Biochemist: Which surface of the target, DprA-like DNA processing chain A from Caudoviricetes, does this 78-residue minibinder cover?

Target: MILGITGTRNPISEEQHAWLDLAIAEAERVHHGACVNADEDSHDLALEYGAEIVVHPPTNERLMMPREKWYIRDRISVRPAKPYNDRNRDIVSECDELLALPDGPYRQGSGTWNTVRFALAARKPVTIVYPDGRRRVYPDAAGWKGPVNPSSVHADGRNPTTE

Starting binder: MSRRDDPRSPDDRRENRRRTRLLIIAILITNFVDDFEEVVLEFFRENGGSPSPAAVVEFIEALIEMYRSLVSQILEIL

Co-folded model of the target and the binder:
Amino acid sequence: MILGITGTRNPISEEQHAWLDLAIAEAERVHHGACVNADEDSHDLALEYGAEIVVHPPTNERLMMPREKWYIRDRISVRPAKPYNDRNRDIVSECDELLALPDGPYRQGSGTWNTVRFALAARKPVTIVYPDGRRRVYPDAAGWKGPVNPSSVHADGRNPTTE
Amino acid sequence: MSRRDDPRSPDDRRENRRRTRLLIIAILITNFVDDFEEVVLEFFRENGGSPSPAAVVEFIEALIEMYRSLVSQILEIL
Repeated sequence: MILGITGTRNPISEEQHAWLDLAIAEAERVHHGACVNADEDSHDLALEYGAEIVVHPPTNERLMMPREKWYIRDRISVRPAKPYNDRNRDIVSECDELLALPDGPYRQGSGTWNTVRFALAARKPVTIVYPDGRRRVYPDAAGWKGPVNPSSVHADGRNPTTE
Repeated sequence: MSRRDDPRSPDDRRENRRRTRLLIIAILITNFVDDFEEVVLEFFRENGGSPSPAAVVEFIEALIEMYRSLVSQILEIL
């Protein structure tokens, strides 16, 4: 199974980490966005379990994980750097299912939540694990109450004020 | 100098997966207990001493669904 990761650049909870550990233990290949915390934890777990890793760096390097972790073994591939939402779309297109580790409830303009919507629009299963360890599984867009249409999401994170 | 990172033997990986599953089951049970308590307290807050039959049915159905969800998630992990 090919697992895509999206998540917070803040530290994840112990509960989120337990669910992540379980998911990566079963993955043959893990795709992540090269950022600190959710992505870096995913990278470290994938190394421990010996999964293949595909790193999708953003062009904005401010919150990237240490680059040296991308080259510590042979089973790691690095994609060309892209703007956040373009690299998020690549993660979705290259995975069988998405695991999302947000820092809280749905939030417009969040890269994590944008990636969830990209996956649902692409008809890929999504699992969301919240900081308290609550898990929501969406085999498809049924039951999802947020926006799904990609045209309702601004690609660069620029979100007009919603008054 | 620790060799902890080196010996991911089949037995060590199996043991780690078991411990992770037990942790997840503990998370599921803890969240179920919190949700169960909240559903029960909210029912008595909204209905007091004289709930309608429809309110009782909805309450029981909510509890049954919570239990089924917990069991289903535990079975997925095992």

Structural biologist: Its first helix lies across a helical patch formed by the target's A18, W19 and L22. Around that patch are the target's acidic E15, D21 and E48, its Y49, and a strand carrying R134 and R135. All structures and binding effects here are predictions from modelled interfaces, not measurements. Each design makes swaps in the template, meaning the best binder so far.

Biochemist: True or false: D35->E outperforms the starting binder.

Structural biologist: False, it is predicted to underperform. In the binder's first helix, D35 forms a salt bridge with target R134. Glutamate keeps the charge but loses the bridge, perhaps because it is too long, and binder N31 stops resting against R134.

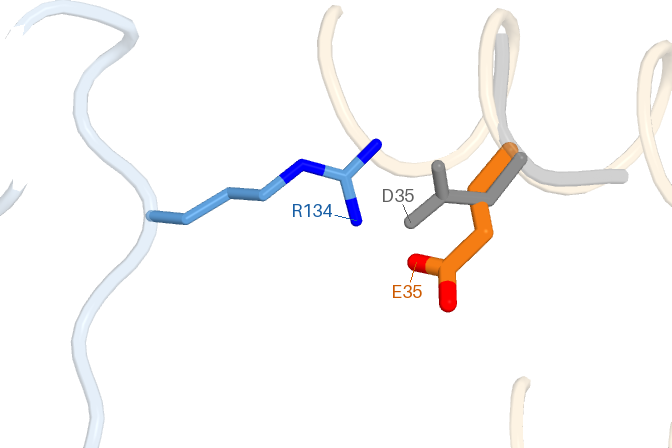
D35->E near target R134, with the old side chain gray, the new one orange and the target's residues blue. In every panel, a dashed line is a polar contact in that particular model; the text follows the consensus of the predictions, so the two can differ.

Biochemist: Is L28->Y with N31->K and D35->Y a gain or a loss?

Structural biologist: A large predicted loss. The original residues touch target W19 and R134, while the variant has no reliable placement. Removing an acid and adding a lysine near R134 may be unfavorable, but the swaps aren't separated.

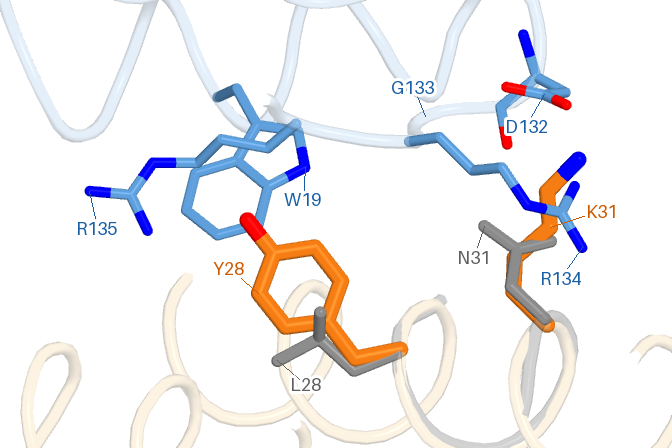
L28->Y and N31->K, overlaid on the template's pose, near target W19 and R134.

Biochemist: Suppose I order R17->K, I27->L and E76->D together. Better or worse?

Structural biologist: Far worse; predicted binding drops sharply. In the template, R17 grazes target A25, I27 sits against target E15 and G133, and E76, on the second helix, pairs with target R135. Each swap is conservative, yet no convincing bound arrangement emerges, so shape or reach may matter.

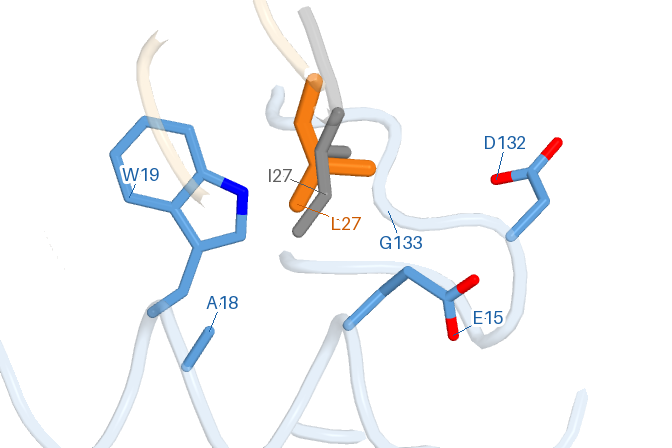
I27->L beside target E15 and G133.

Biochemist: Is binding preserved with I24->V?

Structural biologist: Yes, essentially preserved in the prediction. Valine, one carbon smaller and similarly branched, nestles against target A18, W19 and L22 as isoleucine does. A tie leaves the template unchanged.

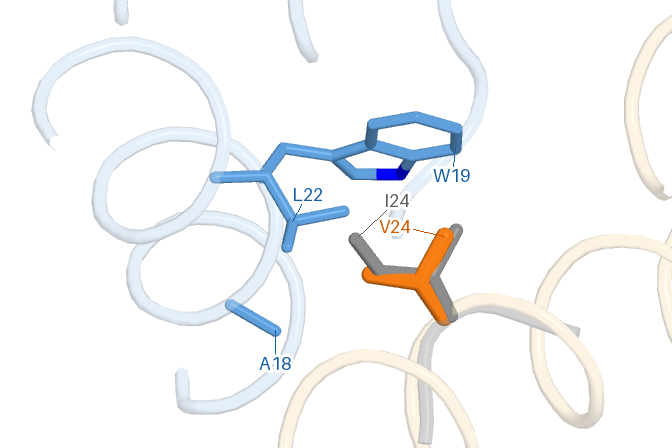
I24->V against target A18, W19 and L22.

Biochemist: True or false: I24->S with L28->K beats the template.

Structural biologist: False, it is expected to do far worse. Both original side chains cover target W19, and the variant cannot be placed with confidence. A small hydroxyl group and a charge probably suit that hydrophobic patch poorly.

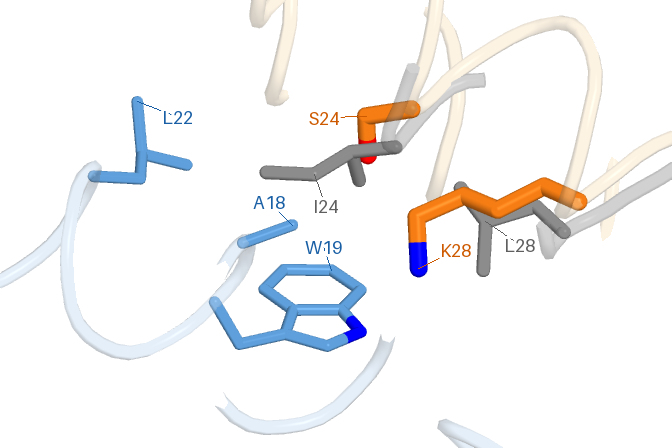
I24->S and L28->K, overlaid on the template's pose, near target A18, W19 and L22.

Biochemist: In your view, is L23->K with T30->R a gain or a loss?

Structural biologist: A predicted gain, and this becomes the template. Binder position 23 gives up its contact with target A18. Farther along the helix, where T30 has no steady partner, R30 forms a salt bridge with target E15 and a hydrogen bond to the backbone of target D132. That plausibly outweighs the lost packing, though neither swap is tested alone.

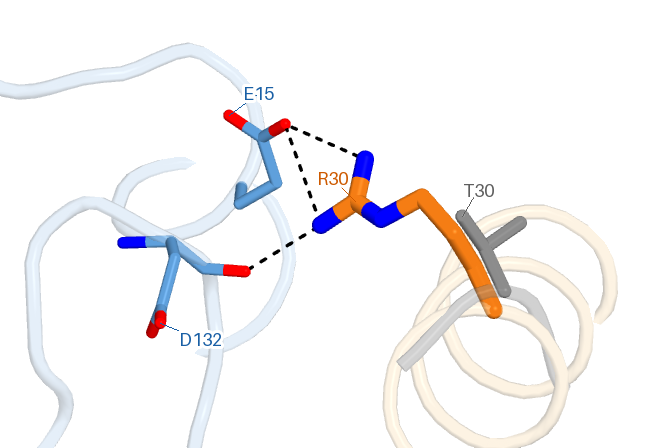
T30->R with target E15 and D132.

Biochemist: Does a design with D6->S, N16->K and R21->T bind better or worse?

Structural biologist: Better; modelled binding improves, and all three carry forward. Binder K16 keeps asparagine's hydrogen bond to target Y49 and adds salt bridges to target D21 and E48. The binder's loop gains a contact from S6 to E48, while T21 gives up arginine's glancing touch on target L22 and E26. Binder R17 now pairs with E26 and, like binder I77, gains contact with L22. Better charge matching is a likely contributor.

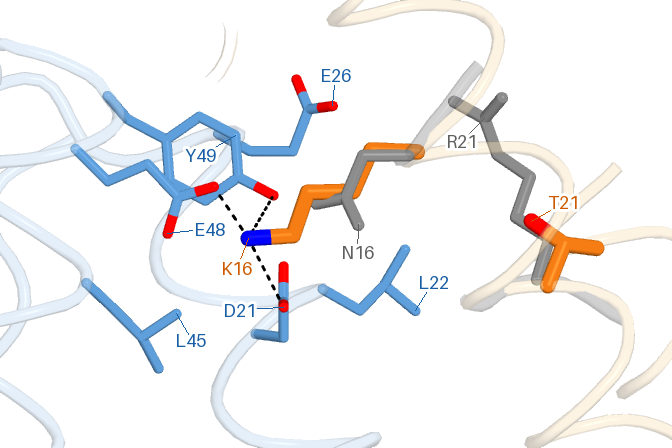
N16->K and R21->T among target D21, L22, E26, E48 and Y49.

Biochemist: Does binding hold up with I24->Y and R30->I?

Structural biologist: No, it is predicted to fall steeply, with no dependable docking position. Tyrosine may crowd the target's A18, W19 and L22 patch, and isoleucine cannot replace arginine's salt bridge to target E15. Either could be responsible.

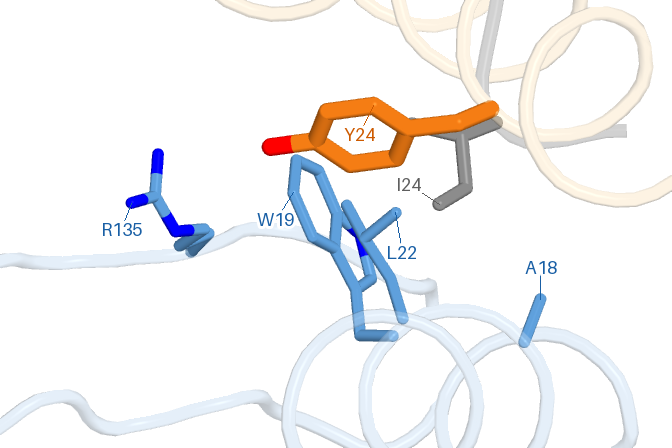
I24->Y, overlaid on the template's pose, near target A18, W19, L22 and R135.

Biochemist: True or false: E46->K outperforms the template.

Structural biologist: False, the two are predicted to tie. Neither side chain at this first-helix position steadily touches the target, which probably explains why reversing the charge matters so little. The template keeps E46.

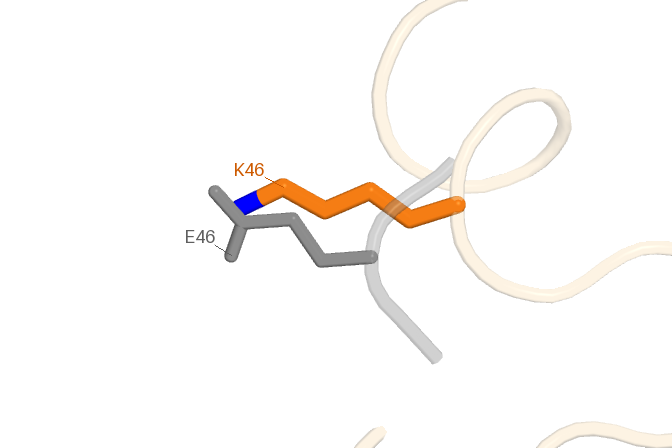
E46->K, with no target residue close enough to draw.

Biochemist: Gain or loss for K16->R with I24->M?

Structural biologist: A large computed loss. Binder R16 keeps the bridges to target D21 and E48, and M24 meets the same patch as isoleucine. Binder I27 loses target G133, while binder R8 gains a bridge to E48. Those contacts don't explain so large a drop.

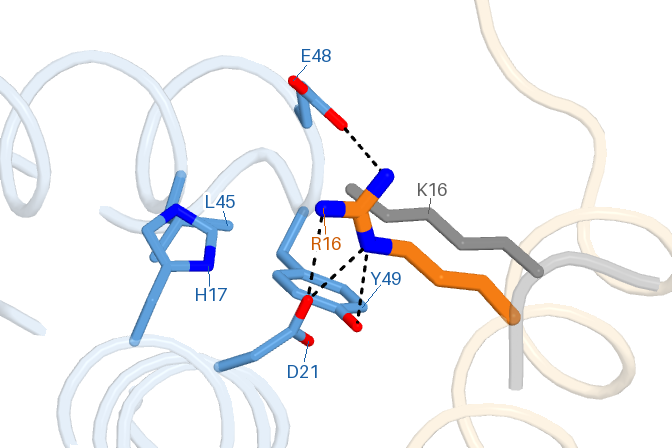
K16->R near target D21, E48 and Y49.

Biochemist: If I order I24->M alone, is it better or worse than the template?

Structural biologist: Far worse by prediction, so this swap could account for the previous drop. Methionine still touches target A18, W19 and L22, but binder K16 loses its packing against target Y49, and binder T20 against target D21. The longer, unbranched chain may seat the helix differently.

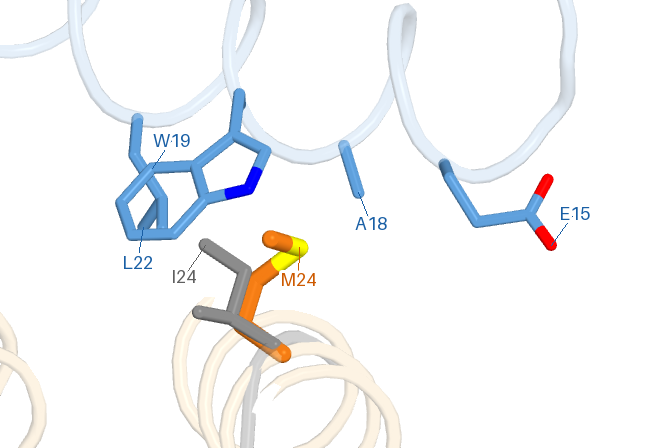
I24->M with target E15, A18, W19 and L22.

Biochemist: Is binding preserved with P7->N and L28->G?

Structural biologist: Yes, predicted binding is about level, and the template stays. The binder loses P7's contact with target E48 and L28's with target W19. Binder Q73 now leans on W19, which may compensate.

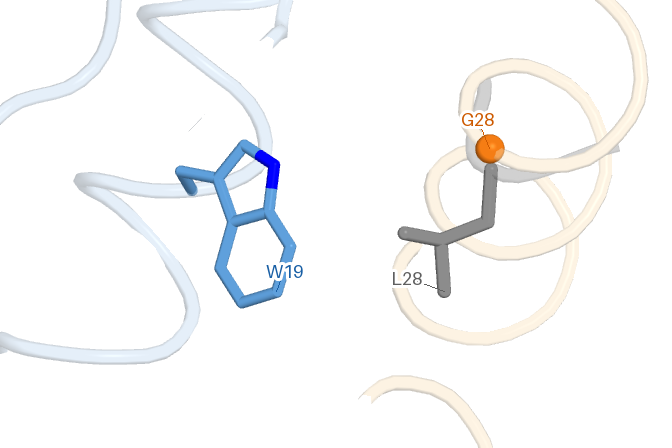
L28->G beside target W19.

Biochemist: True or false: R8->L beats the template.

Structural biologist: True, it is predicted to bind better and becomes the template. In the outgoing template, loop residue R8 has no steady partner. Leucine lies against target E48 and Y49, and its backbone hydrogen-bonds to that of E48. Binder P7 also reaches target G50, and binder R13 bonds to the backbone of target A25. Nonpolar packing seems to settle the loop.

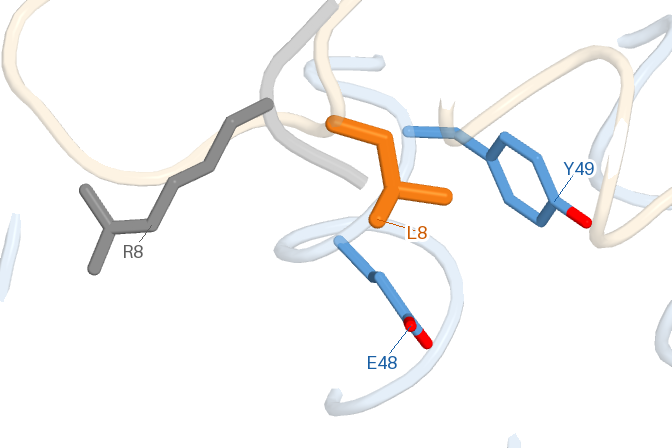
R8->L with target E48 and Y49.

Biochemist: Would you call D5->G with R13->Y a gain or a loss?

Structural biologist: Neither; a predicted wash, so they aren't kept. Glycine drops a faint contact with target R73. Tyrosine still lies against target Y49 but lacks arginine's hydrogen bonds to the target backbone. The binder's loop loses its G50 contact and backbone bond to E48 on the target, and binder R17 shifts from target L22 to A25. Why those losses cost so little is unclear.

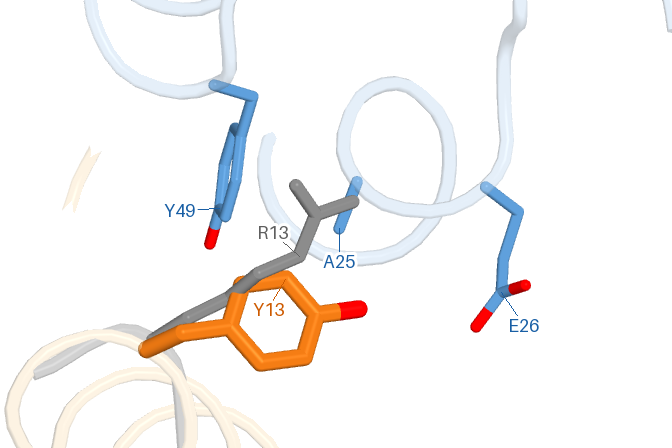
R13->Y near target A25, E26 and Y49.

Biochemist: I'm considering K16->Q, L28->F and E76->N together. Better or worse?

Structural biologist: Worse; expected binding drops. Binder Q16 hydrogen-bonds to target D21 and Y49 but cannot form lysine's salt bridges, and N76 loses target R135. Binder F28 still covers target W19, while the same two loop contacts disappear again. The missing charge pairs are a plausible cause.

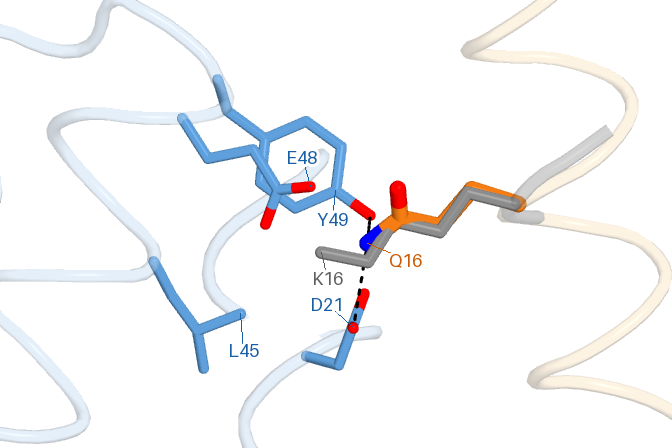
K16->Q near target D21, E48 and Y49.

Biochemist: Is binding preserved with L8->K, I24->W and N31->K?

Structural biologist: No, it is greatly reduced in the prediction, and the binder's position is uncertain. In the template, L8 rests on target E48 and Y49, I24 fits the hydrophobic patch, and N31 hydrogen-bonds to target D132 and R134. Tryptophan may be too bulky, and either lysine could add to the damage.

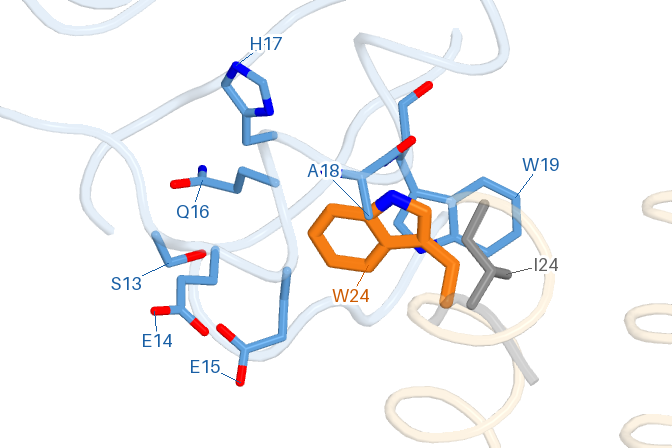
I24->W, overlaid on the template's pose, near target E15, A18 and W19.

Biochemist: True or false: D5->G with I24->V outperforms the template.

Structural biologist: False, the computed result is a tie, and neither is kept. Binder position 5 skims target R73 either way, and valine again holds target A18, W19 and L22.

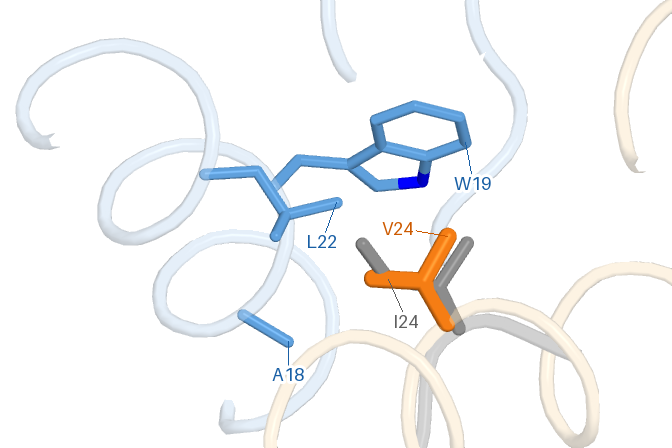
I24->V beside target A18, W19 and L22.

Biochemist: Is R4->M with I24->V a gain or a loss?

Structural biologist: Seemingly neither; predicted binding is about the same. In the binder's loop, M4 touches target I72 where arginine has no steady partner, and V24 retains isoleucine's contacts. The template stands.

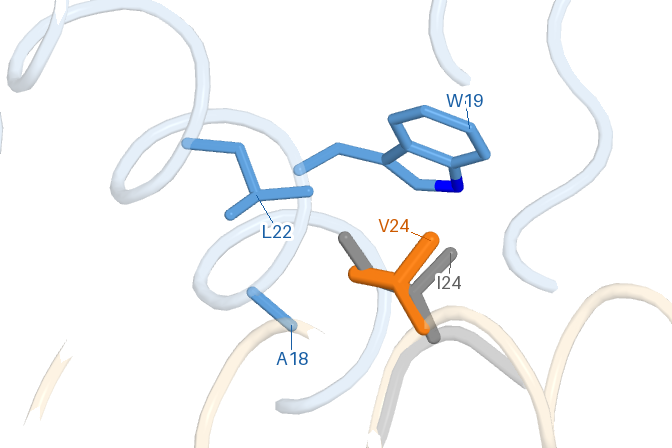
I24->V with target A18, W19 and L22.

Biochemist: Which design is best overall?

Structural biologist: The one carrying D6->S, R8->L, N16->K, R21->T, L23->K and T30->R. It is predicted to bind far better than the start, with a confidently modelled interface.

Its sequence: MSRRDSPLSPDDRREKRRRTTLKIIAILIRNFVDDFEEVVLEFFRENGGSPSPAAVVEFIEALIEMYRSLVSQILEIL

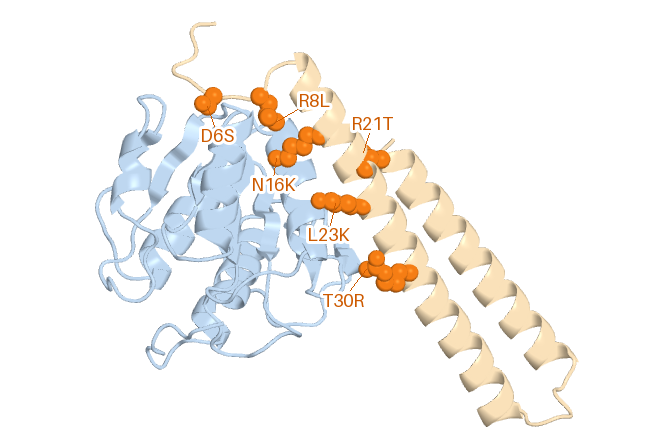
The whole final complex, with the target pale blue, the binder pale orange and side chains that differ from the start as orange spheres.

Biochemist: What does this target want from a binder?

Structural biologist: The predictions favor a compact, branched hydrophobic residue, isoleucine or valine, at binder position 24, facing target A18, W19 and L22. Binder T20, I27, L28 and I77 pack around it, although L28 appears dispensable in one design.

Around that center, they favor complementary charges: binder K16 against target D21 and E48, R17 against target E26, R30 against target E15, and D35 and E76 against target R134 and R135. Binder N31 adds hydrogen bonds by the target's strand, and leucine at binder position 8 improves predicted binding on its own, lying against target E48 and Y49.

They disfavor methionine at binder position 24 and glutamate at 35, even though both preserve the general chemistry. Serine or aromatics at 24, and removing the charges at 16, 30 or 76, also look best avoided, though that evidence comes only from combined swaps.